Antibody swaps against a Luteimonas STAS domain-containing protein

The target was a STAS domain-containing protein from Luteimonas, with this sequence: MAVATLDRDLGIEASGALKTALAAHLHAPSVELDAGGVERVHTAGLQVLLAWWQARESAGRQTRWSGCSETLRSAAATLGLATALGLDGLDDTHTHNGEQPS

The starting antibody Fv, with heavy (H:) and light (L:) chains each numbered sequentially, was: VH: EVQLQESGPGLVKPSETLSLTCTVSGDSIRNAYLNWIRQPPGRALEWMGYINRMGNTFYSLSLRSRITISRDTSKNQYSLRLSSVTAADTAMYYCALQRNGIFYRYYWGQGTTVTVSS VL: DIVLTQSPSSLSASVGDRVTITCRASESLGDDEEVDLHWFQQKPGKAPKLLIYLTSRLQSGVPSRFSGSGSGTDFTLTISSLQPEDFATYYCQQADPVPYTFGQGTKLEIK

Folding the sequences together gives this model.
């Protein structure tokens, strides 16, 4: 499992760096994203993430969240991208402790 | 609670098309990986294929020429078509739903038996 | 296709025994500690149930006596103290890359 840790800042100026960092994992069979440290989000950053995720899905690869900051979750929801990024639903954002989805 | 239920004819004639529907309740199929898995009597599980969150399909190599998986997100259903069936296609057929959120979720239907016989 | 070969195909054991089931892949599933190798339990007449995902992660609601380990081509499922309800057939599955494949199964019988 390759782990891709996202930087604090997914702002407009960081989109190029984000794209480069994600490219290192584009072809990995399985990737786990750690976005627990994301503090700043812009639409451009989310669009880079979405395009990368969709390219992996088109190749039959799966991507998983290991962590997602409330900032990232809220920004994706506000911009209507939560579903496309697999961030919709409370169960997908809870910790693993003590909970089984019904 | 999330539930999956397979439905369709339990008997199919050789050379015809097997067609099954999986109806999902308690969760949306839109962001799930939607699998079909079968099990011939007394034998191992066989992954047949899935349709992913974008609508892309991926199939086992042995079935690729005969299988189609499709979905209807408005009905919260997905389906299996397997053409040109033979007695070797007699099996229990399961639908299975996987979600890759922070909580990993994997739900199976109860299964439905399909017999291929004249 | 990646072929998964389970060993043994069947075994009998007593309540309280430690049981180990192996799964060998025909090619490496990768060098990482956690790869897409999953374990399912199937009791007679029922649909399978996920026990372990990503090699070693215990699914919610599964007893802690179940554990998984392995890397590369060699993987194991361990039951540390067998209970009567553990009578079942166990399957490994590789889910990376497509197409996915299951092992042939290991039938566990309680003496």
């Amino acid at each position: 499992m390759a782990v891709a840790t996202l930087d604090r800042d997914l702002g407009i100026e960081a989109s190029g760096a984000l794209k480069t960092a994600l490219a290192a994992h584009l072809h990995a069979p399985s990737v786990e994203l750690d976005a627990g440290g994301v503090e700043r989000v812009h639409t451009a950053g989310l669009q880079v993430l979405l395009a990368w995720w969709q390219a992996r899905e088109s190749a039959g690869r799966q991507t998983r969240w290991s962590g997602c900051s409330e900032t990232l979750r809220s920004a994706a929801a506000t911009l209507g991208l939560a579903t496309a990024l697999g961030l919709d639903g409370l169960d997908d954002t809870h910790t693993h402790n003590g909970e089984q989805p019904s | 609670e999330v539930q999956l239920q397979e439905s369709g004819p339990g008997l199919v004639k050789p050379s015809e098309t097997l067609s099954l529907t999986c109806t999902v309740s308690g969760d949306s199929i839109r962001n799930a990986y939607l699998n079909w898995i079968r099990q011939p009597p007394g034998r191992a599980l066989e992954w047949m294929g899935y349709i992913n969150r974008m609508g892309n399909t991926f199939y086992s190599l042995s079935l690729r020429s005969r299988i189609t998986i499709s979905r209807d997100t408005s009905k919260n259903q997905y389906s299996l078509r397997l053409s040109s069936v033979t007695a070797a296609d007699t099996a229990m057929y399961y639908c299975a739903l996987q979600r890759n959120g922070i909580f990993y979720r994997y739900y199976w239907g109860q299964g439905t038996t399909v017999t291929v016989s004249s | 296709d990646i072929v998964l070969t389970q060993s043994p195909s069947s075994l009998s054991a007593s309540v309280g025994d430690r049981v180990t089931i192996t799964c060998r892949a025909s090619e490496s599933l990768g060098d990482d500690e956690e790869v897409d190798l999953h374990w399912f339990q199937q009791k007679p007449g029922k649909a399978p149930k996920l026990l372990i995902y990503l090699t070693s992660r215990l699914q919610s609601g599964v007893p802690s006596r179940f554990s998984g380990s392995g890397s590369g081509t060699d993987f194991t499922l361990t039951i540390s103290s067998l209970q009567p309800e553990d009578f079942a057939t166990y399957y490994c599955q590789q889910a990376d890359p497509v197409p996915y494949t299951f092992g042939q199964g290991t039938k566990l019988e309680i003496k």

All structures and binding effects here came from computation rather than measurement.

Round 1. The first swap was L:D36Y, in CDR-L1, where the aspartate hydrogen-bonded to target S30 and formed a salt bridge with target R64. Predicted binding was greatly reduced, and the starting antibody remained the working design. The variant had no reliable docking position. Tyrosine removed the negative charge facing R64 and added a bulky ring, and either change could have disrupted this polar site.

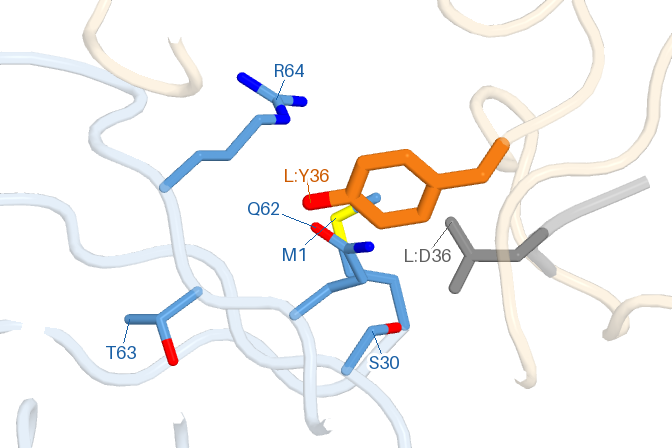
L:D36Y near target S30, Q62 and R64, with the old side chain gray, the new one orange and target residues blue. Only one of the repeated predictions is pictured each time, with dashes for its possible hydrogen bonds; the discussion ignores those that don't recur across predictions.

Round 2. Next came H:R53L + L:D96T. In CDR-H2, the arginine lay against target W53 and made a salt bridge with E57, while the CDR-L3 aspartate rested on target P29. The pair ranked higher and became the working design. L:T96 kept the P29 contact, but H:L53 only grazed target T83, A84 and G86. Elsewhere, H:R30 left T83, and L:E34 came near the like-charged target E32. These contacts did not explain the gain, and this round could not separate the two swaps.

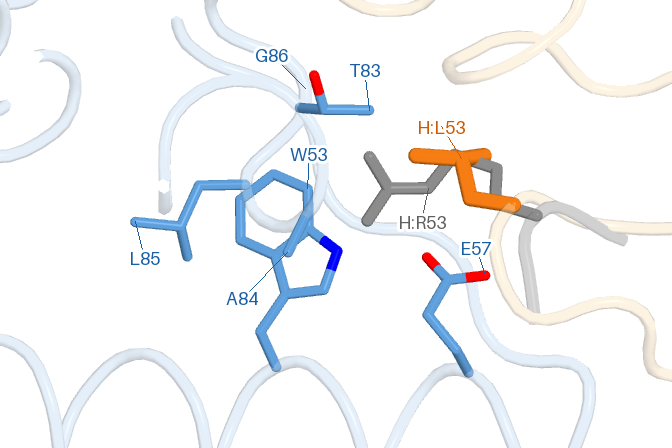
H:R53L among target W53, E57, T83, A84 and G86.

Round 3. H:N56A + H:F58Q changed an asparagine that brushed target E57 and S58, and a phenylalanine that packed against target A59 and G60. Together they were predicted to weaken binding sharply, and both were dropped. The complex could not be modelled with confidence. An aromatic ring can cover the backbone exposed by such small residues, so its loss was a plausible cause, though the asparagine may also have mattered.

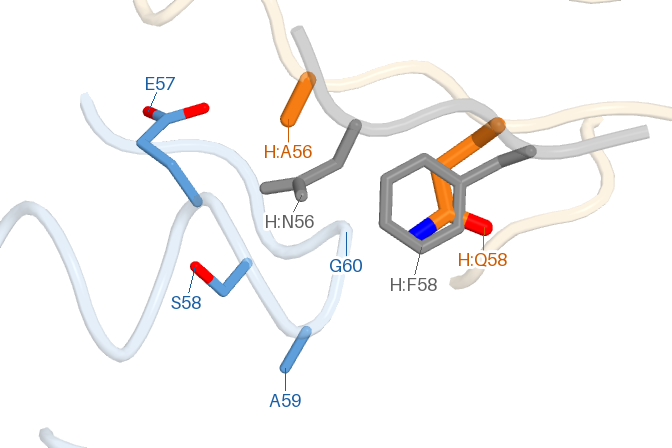
H:N56A + H:F58Q beside target E57, S58, A59 and G60.

Round 4. H:G101N added a side chain in CDR-H3, where the glycine made only glancing contact with target W65 and G86. Predicted binding was essentially unchanged, so the glycine stayed. The asparagine skimmed the same residues, apparently finding room but no useful partner.

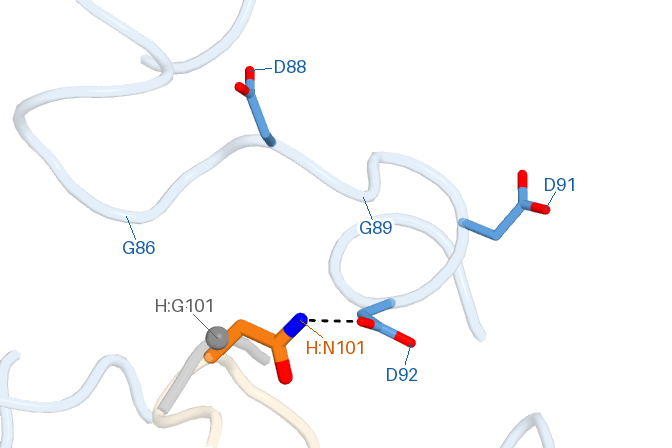
H:G101N with target G86, D88, G89, D91 and D92.

Round 5. H:M54S replaced a CDR-H2 methionine that lay against Q54 and E57 on a target helix. This variant scored above the working design and took its place. The serine hydrogen-bonded to E57 through both its side chain and its backbone. The backbone of H:L53 also bonded to E57, and H:N52 packed against it, while H:Y33 let go. H:R30 returned to target T83, and L:E34 no longer sat close to target E32. A small polar residue probably let the loop settle around the glutamate and offer it hydrogen-bond donors.

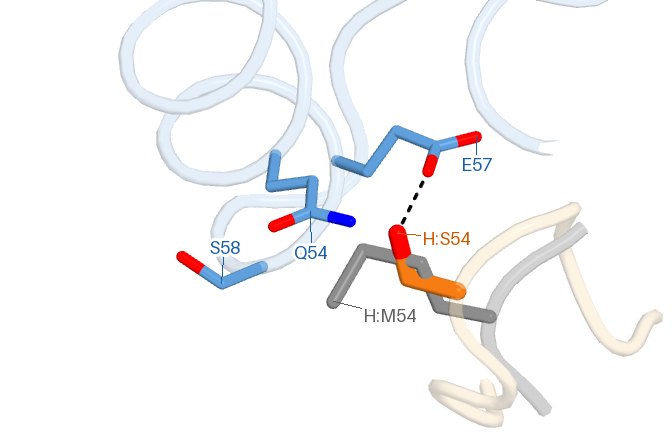
H:M54S next to target Q54, E57 and S58.

Round 6. H:S54L + H:I102L exchanged the serine bonded to target E57 and a CDR-H3 isoleucine resting on target G67. The result ranked far lower and was set aside. H:L102 reached target W65, G67, L90 and T93, and H:L54 packed against Q54 and E57. However, the hydrogen bonds from H:53 and H:54 to E57 were gone, although H:Y33 regained its own. Losing the loop's hold on E57 may have outweighed the extra packing, but neither swap was tested alone.

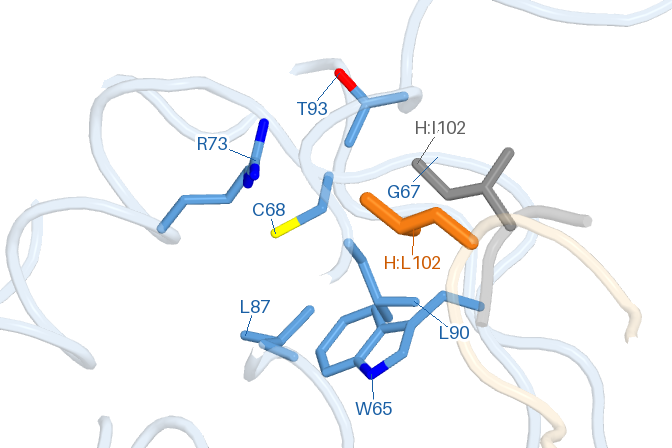
H:I102L among target W65, G67, L90 and T93.

Round 7. H:F103L altered a CDR-H3 phenylalanine that had no consistent target contact in the working design. The variant scored about level and was not kept. The leucine touched target P101, H:Y104 met target R64, and H:Y33 bonded to the target backbone at T63. H:R99 shifted its backbone partner from target D88 to G89, while H:N100 lost its bond to Q62 and H:R30 left T83. These gains and losses seemed to cancel.

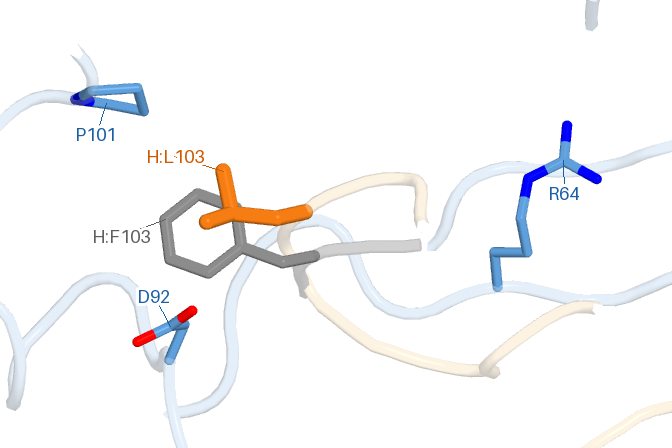
H:F103L with target R64, D92 and P101.

Round 8. H:N100E + H:F103W changed that same phenylalanine and a well-connected CDR-H3 asparagine. H:N100 hydrogen-bonded to target Q62 and the backbone of T63, packed against R64, and paired backbone to backbone with W65. Predicted binding was much reduced, and the working design stood. No dependable structure emerged. Unlike asparagine, a charged glutamate side chain cannot donate a hydrogen bond, so it probably suited this target strand poorly, though the larger tryptophan could have contributed.

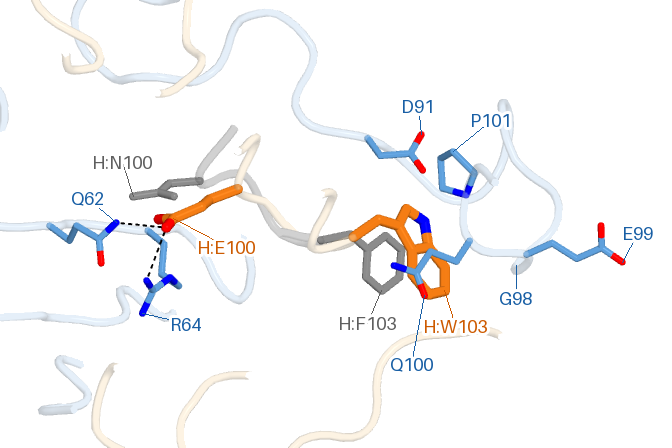
H:N100E + H:F103W near target Q62, R64, D91 and P101.

Round 9. H:R99T + H:N100E paired the same asparagine swap with replacement of its neighbor, an arginine hydrogen-bonded to the backbone of target D88. This combination scored far below the working design and was discarded. Again the antibody's placement was uncertain. H:N100E was common to both rounds, which made it the leading suspect without isolating it. Here the loop also lost a positive charge beside an acidic target residue.

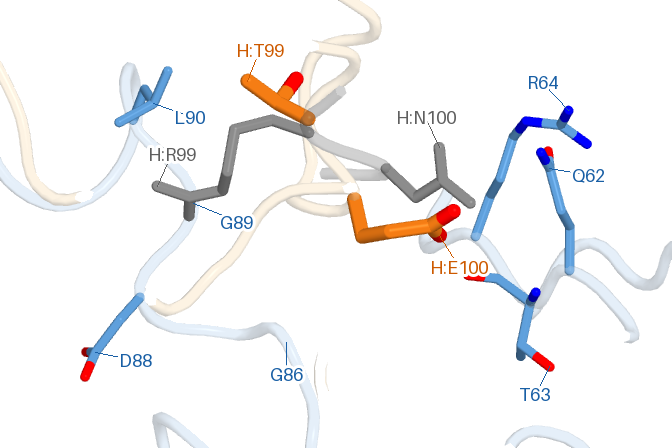
H:R99T + H:N100E with target Q62, T63, R64 and D88.

Round 10. H:S54W put a large aromatic residue in place of the serine that hydrogen-bonded to target E57. The swap was predicted to weaken binding, so the serine was retained. Tryptophan packed against target L50, Q54, E57 and A84, and both H:Y33 and H:N52 gained hydrogen bonds to E57. Yet the serine's bonds and the H:L53 backbone bond disappeared. As with methionine and leucine, bulk here seemed to prevent the loop's close polar fit, and wider packing did not compensate.

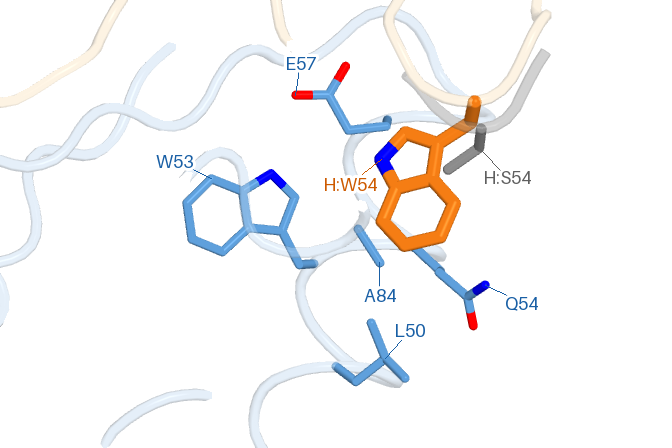
H:S54W among target L50, W53, Q54, E57 and A84.

Round 11. H:G101Y revisited the CDR-H3 glycine, which now lightly touched target W65 and L90. It ranked about the same and was not carried forward. The tyrosine lay against target W65, C68, L87 and L90. H:I102 gained a backbone bond with W65 and H:Y33 bonded to E57, but H:N100 lost its bond to the T63 backbone. The position evidently tolerated both asparagine and tyrosine, and covering this hydrophobic patch brought no net benefit.

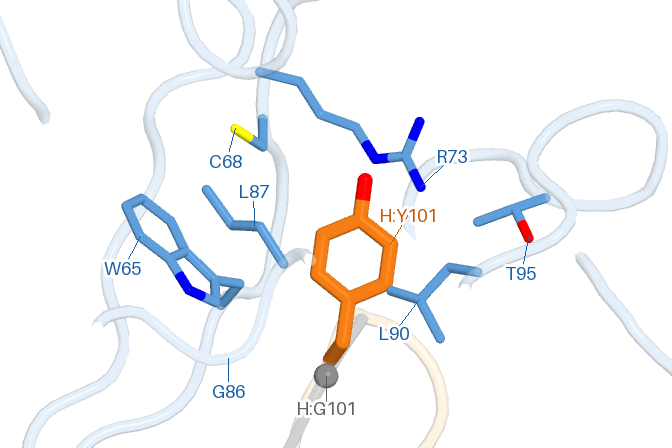
H:G101Y beside target W65, C68, L87 and L90.

Round 12. H:S54R + L:R57L replaced the serine at target E57 and a CDR-L2 arginine that formed a salt bridge with target E32. The pair ranked far lower, and neither swap was kept. The model gave no trustworthy arrangement to inspect. Arginine might have complemented E57 in charge, but it was another large residue at H:54, while leucine could not pair with E32. Either could have been responsible.

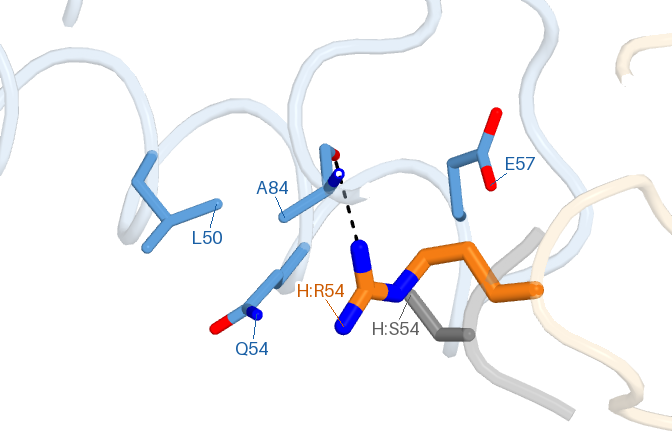
H:S54R near target L50, Q54, E57 and A84.

Round 13. H:L53R restored the original arginine where leucine was bonding to target E57 through its backbone. Predicted binding fell steeply, and the leucine stayed. The arginine recovered its packing on target W53 and its salt bridge with E57, and H:Y33 bonded to E57 too. The arginine also bonded to the target backbone at T63, which H:N100 lost as a partner. It may have competed with CDR-H3 or disturbed the fit around E57. This single swap showed that leucine was favored here, at least alongside H:S54, despite arginine's attractive contacts.

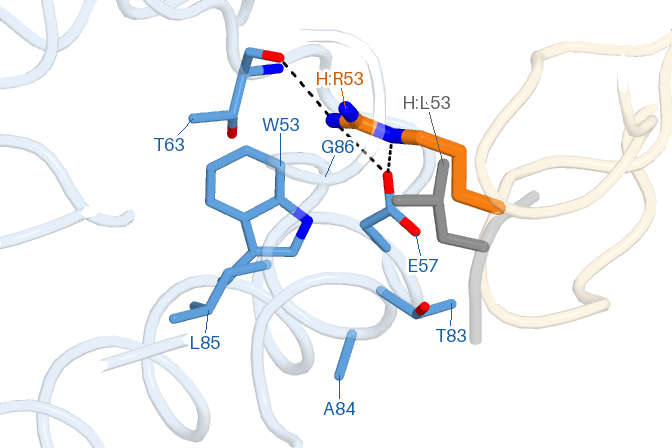
H:L53R with target W53, E57, T63 and A84.

Round 14. H:N31V + H:F58T changed a CDR-H1 asparagine that packed against target D88 and bonded to its backbone, along with the phenylalanine over target A59 and G60. The variant scored far below the working design and was dropped. Its binding position could not be established. Valine had no side-chain donor for D88, and threonine offered much less surface than the ring. Both replacements of H:F58 had now fared badly, though each had come with another swap.

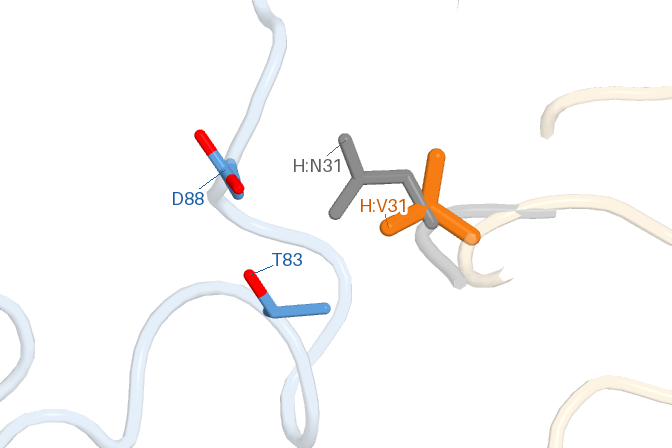
H:N31V beside target T83 and D88.

Round 15. H:I102A + H:R105L shortened the isoleucine on target G67 and replaced a CDR-H3 arginine with no lasting target contact. Predicted binding was greatly reduced, leaving the working design as it was. The antibody shifted on the target, with H:A102 just brushing R64 and H:L105 still making no steady contact. H:N100 met target G86 and H:F103 met R64, but H:N31 and H:R99 lost their bonds to the D88 backbone, and H:S54 stopped packing on E57. One or both original residues may have helped hold CDR-H3 in position.

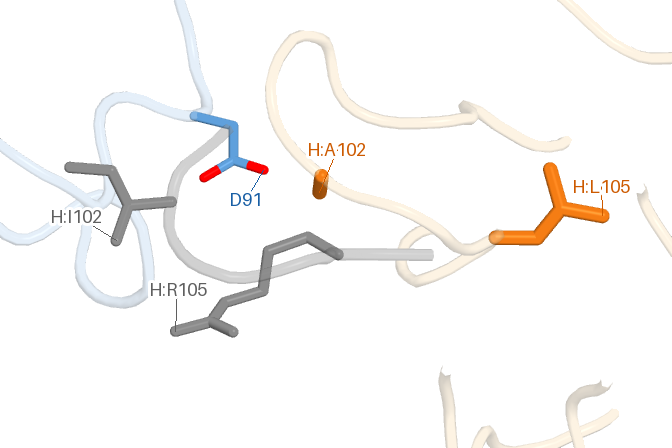
H:I102A + H:R105L near target D91, with the old binder laid onto the new pose.

Round 16. H:R30L + H:N31S changed adjacent CDR-H1 residues: the arginine rested on target T83, and the asparagine packed against D88 and bonded to its backbone. Predicted binding was improved, and the pair entered the working design. Leucine kept the T83 contact, while serine hydrogen-bonded to both the T83 backbone and D88. The short hydroxyl side chain may have linked these sites well, with leucine supplying nonpolar packing, but their separate contributions were unknown.

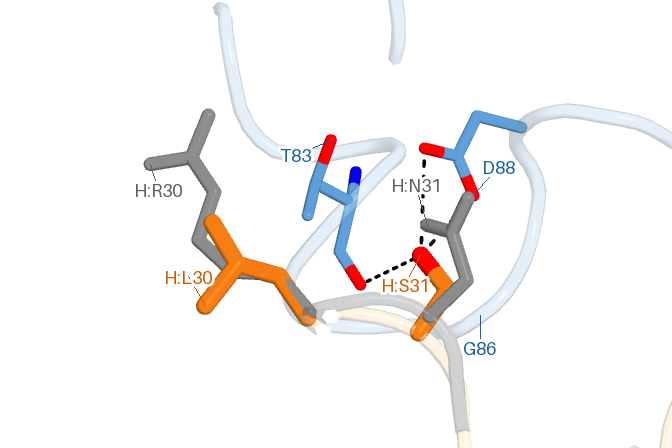
H:R30L + H:N31S with target T83, G86 and D88.

The best design carried H:R30L + H:N31S + H:R53L + H:M54S + L:D96T. It ranked far higher than the start and had a confidently predicted interface. Its sequence was: VH: EVQLQESGPGLVKPSETLSLTCTVSGDSILSAYLNWIRQPPGRALEWMGYINLSGNTFYSLSLRSRITISRDTSKNQYSLRLSSVTAADTAMYYCALQRNGIFYRYYWGQGTTVTVSS VL: DIVLTQSPSSLSASVGDRVTITCRASESLGDDEEVDLHWFQQKPGKAPKLLIYLTSRLQSGVPSRFSGSGSGTDFTLTISSLQPEDFATYYCQQATPVPYTFGQGTKLEIK

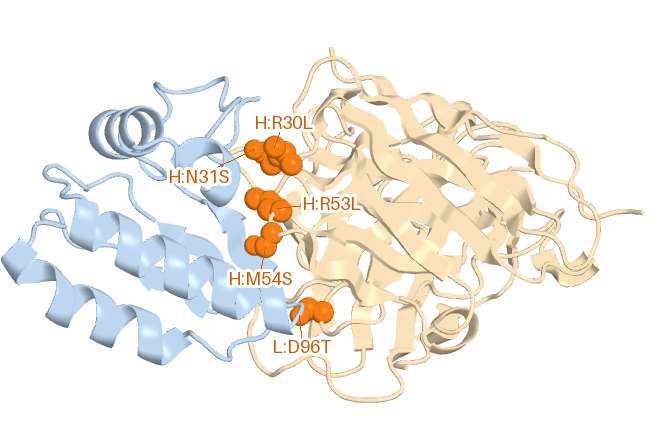
The final complex, with the target pale blue, the binder pale orange and side chains that differ from the start as orange spheres.

For this target, the predictions favored a close polar fit at several sites. Target E57 was best served by a small hydrogen-bond donor, serine, at H:54, with leucine rather than arginine at H:53. Target S30 and R64 suited the acidic L:D36. These three preferences had the support of single swaps.

Paired swaps gave less certain support for the rest. They favored keeping the neutral amide of H:N100 along target Q62 to W65, the ring of H:F58 over A59 and G60, and the hydrophobic H:I102 by G67. They also favored positive charges at H:R99 and L:R57, facing target D88 and E32, and leucine at H:30 with a small polar H:31 by target T83 and D88. H:101 was tolerant, and H:103 accepted leucine, but neither offered a gain.

The predictions argued against bulk at H:54, arginine at H:53, tyrosine at L:36 and probably glutamate at H:100. Extra packing or a new salt bridge was no assurance of a better design, especially when it came at the cost of the CDR-H2 hydrogen bonds to target E57.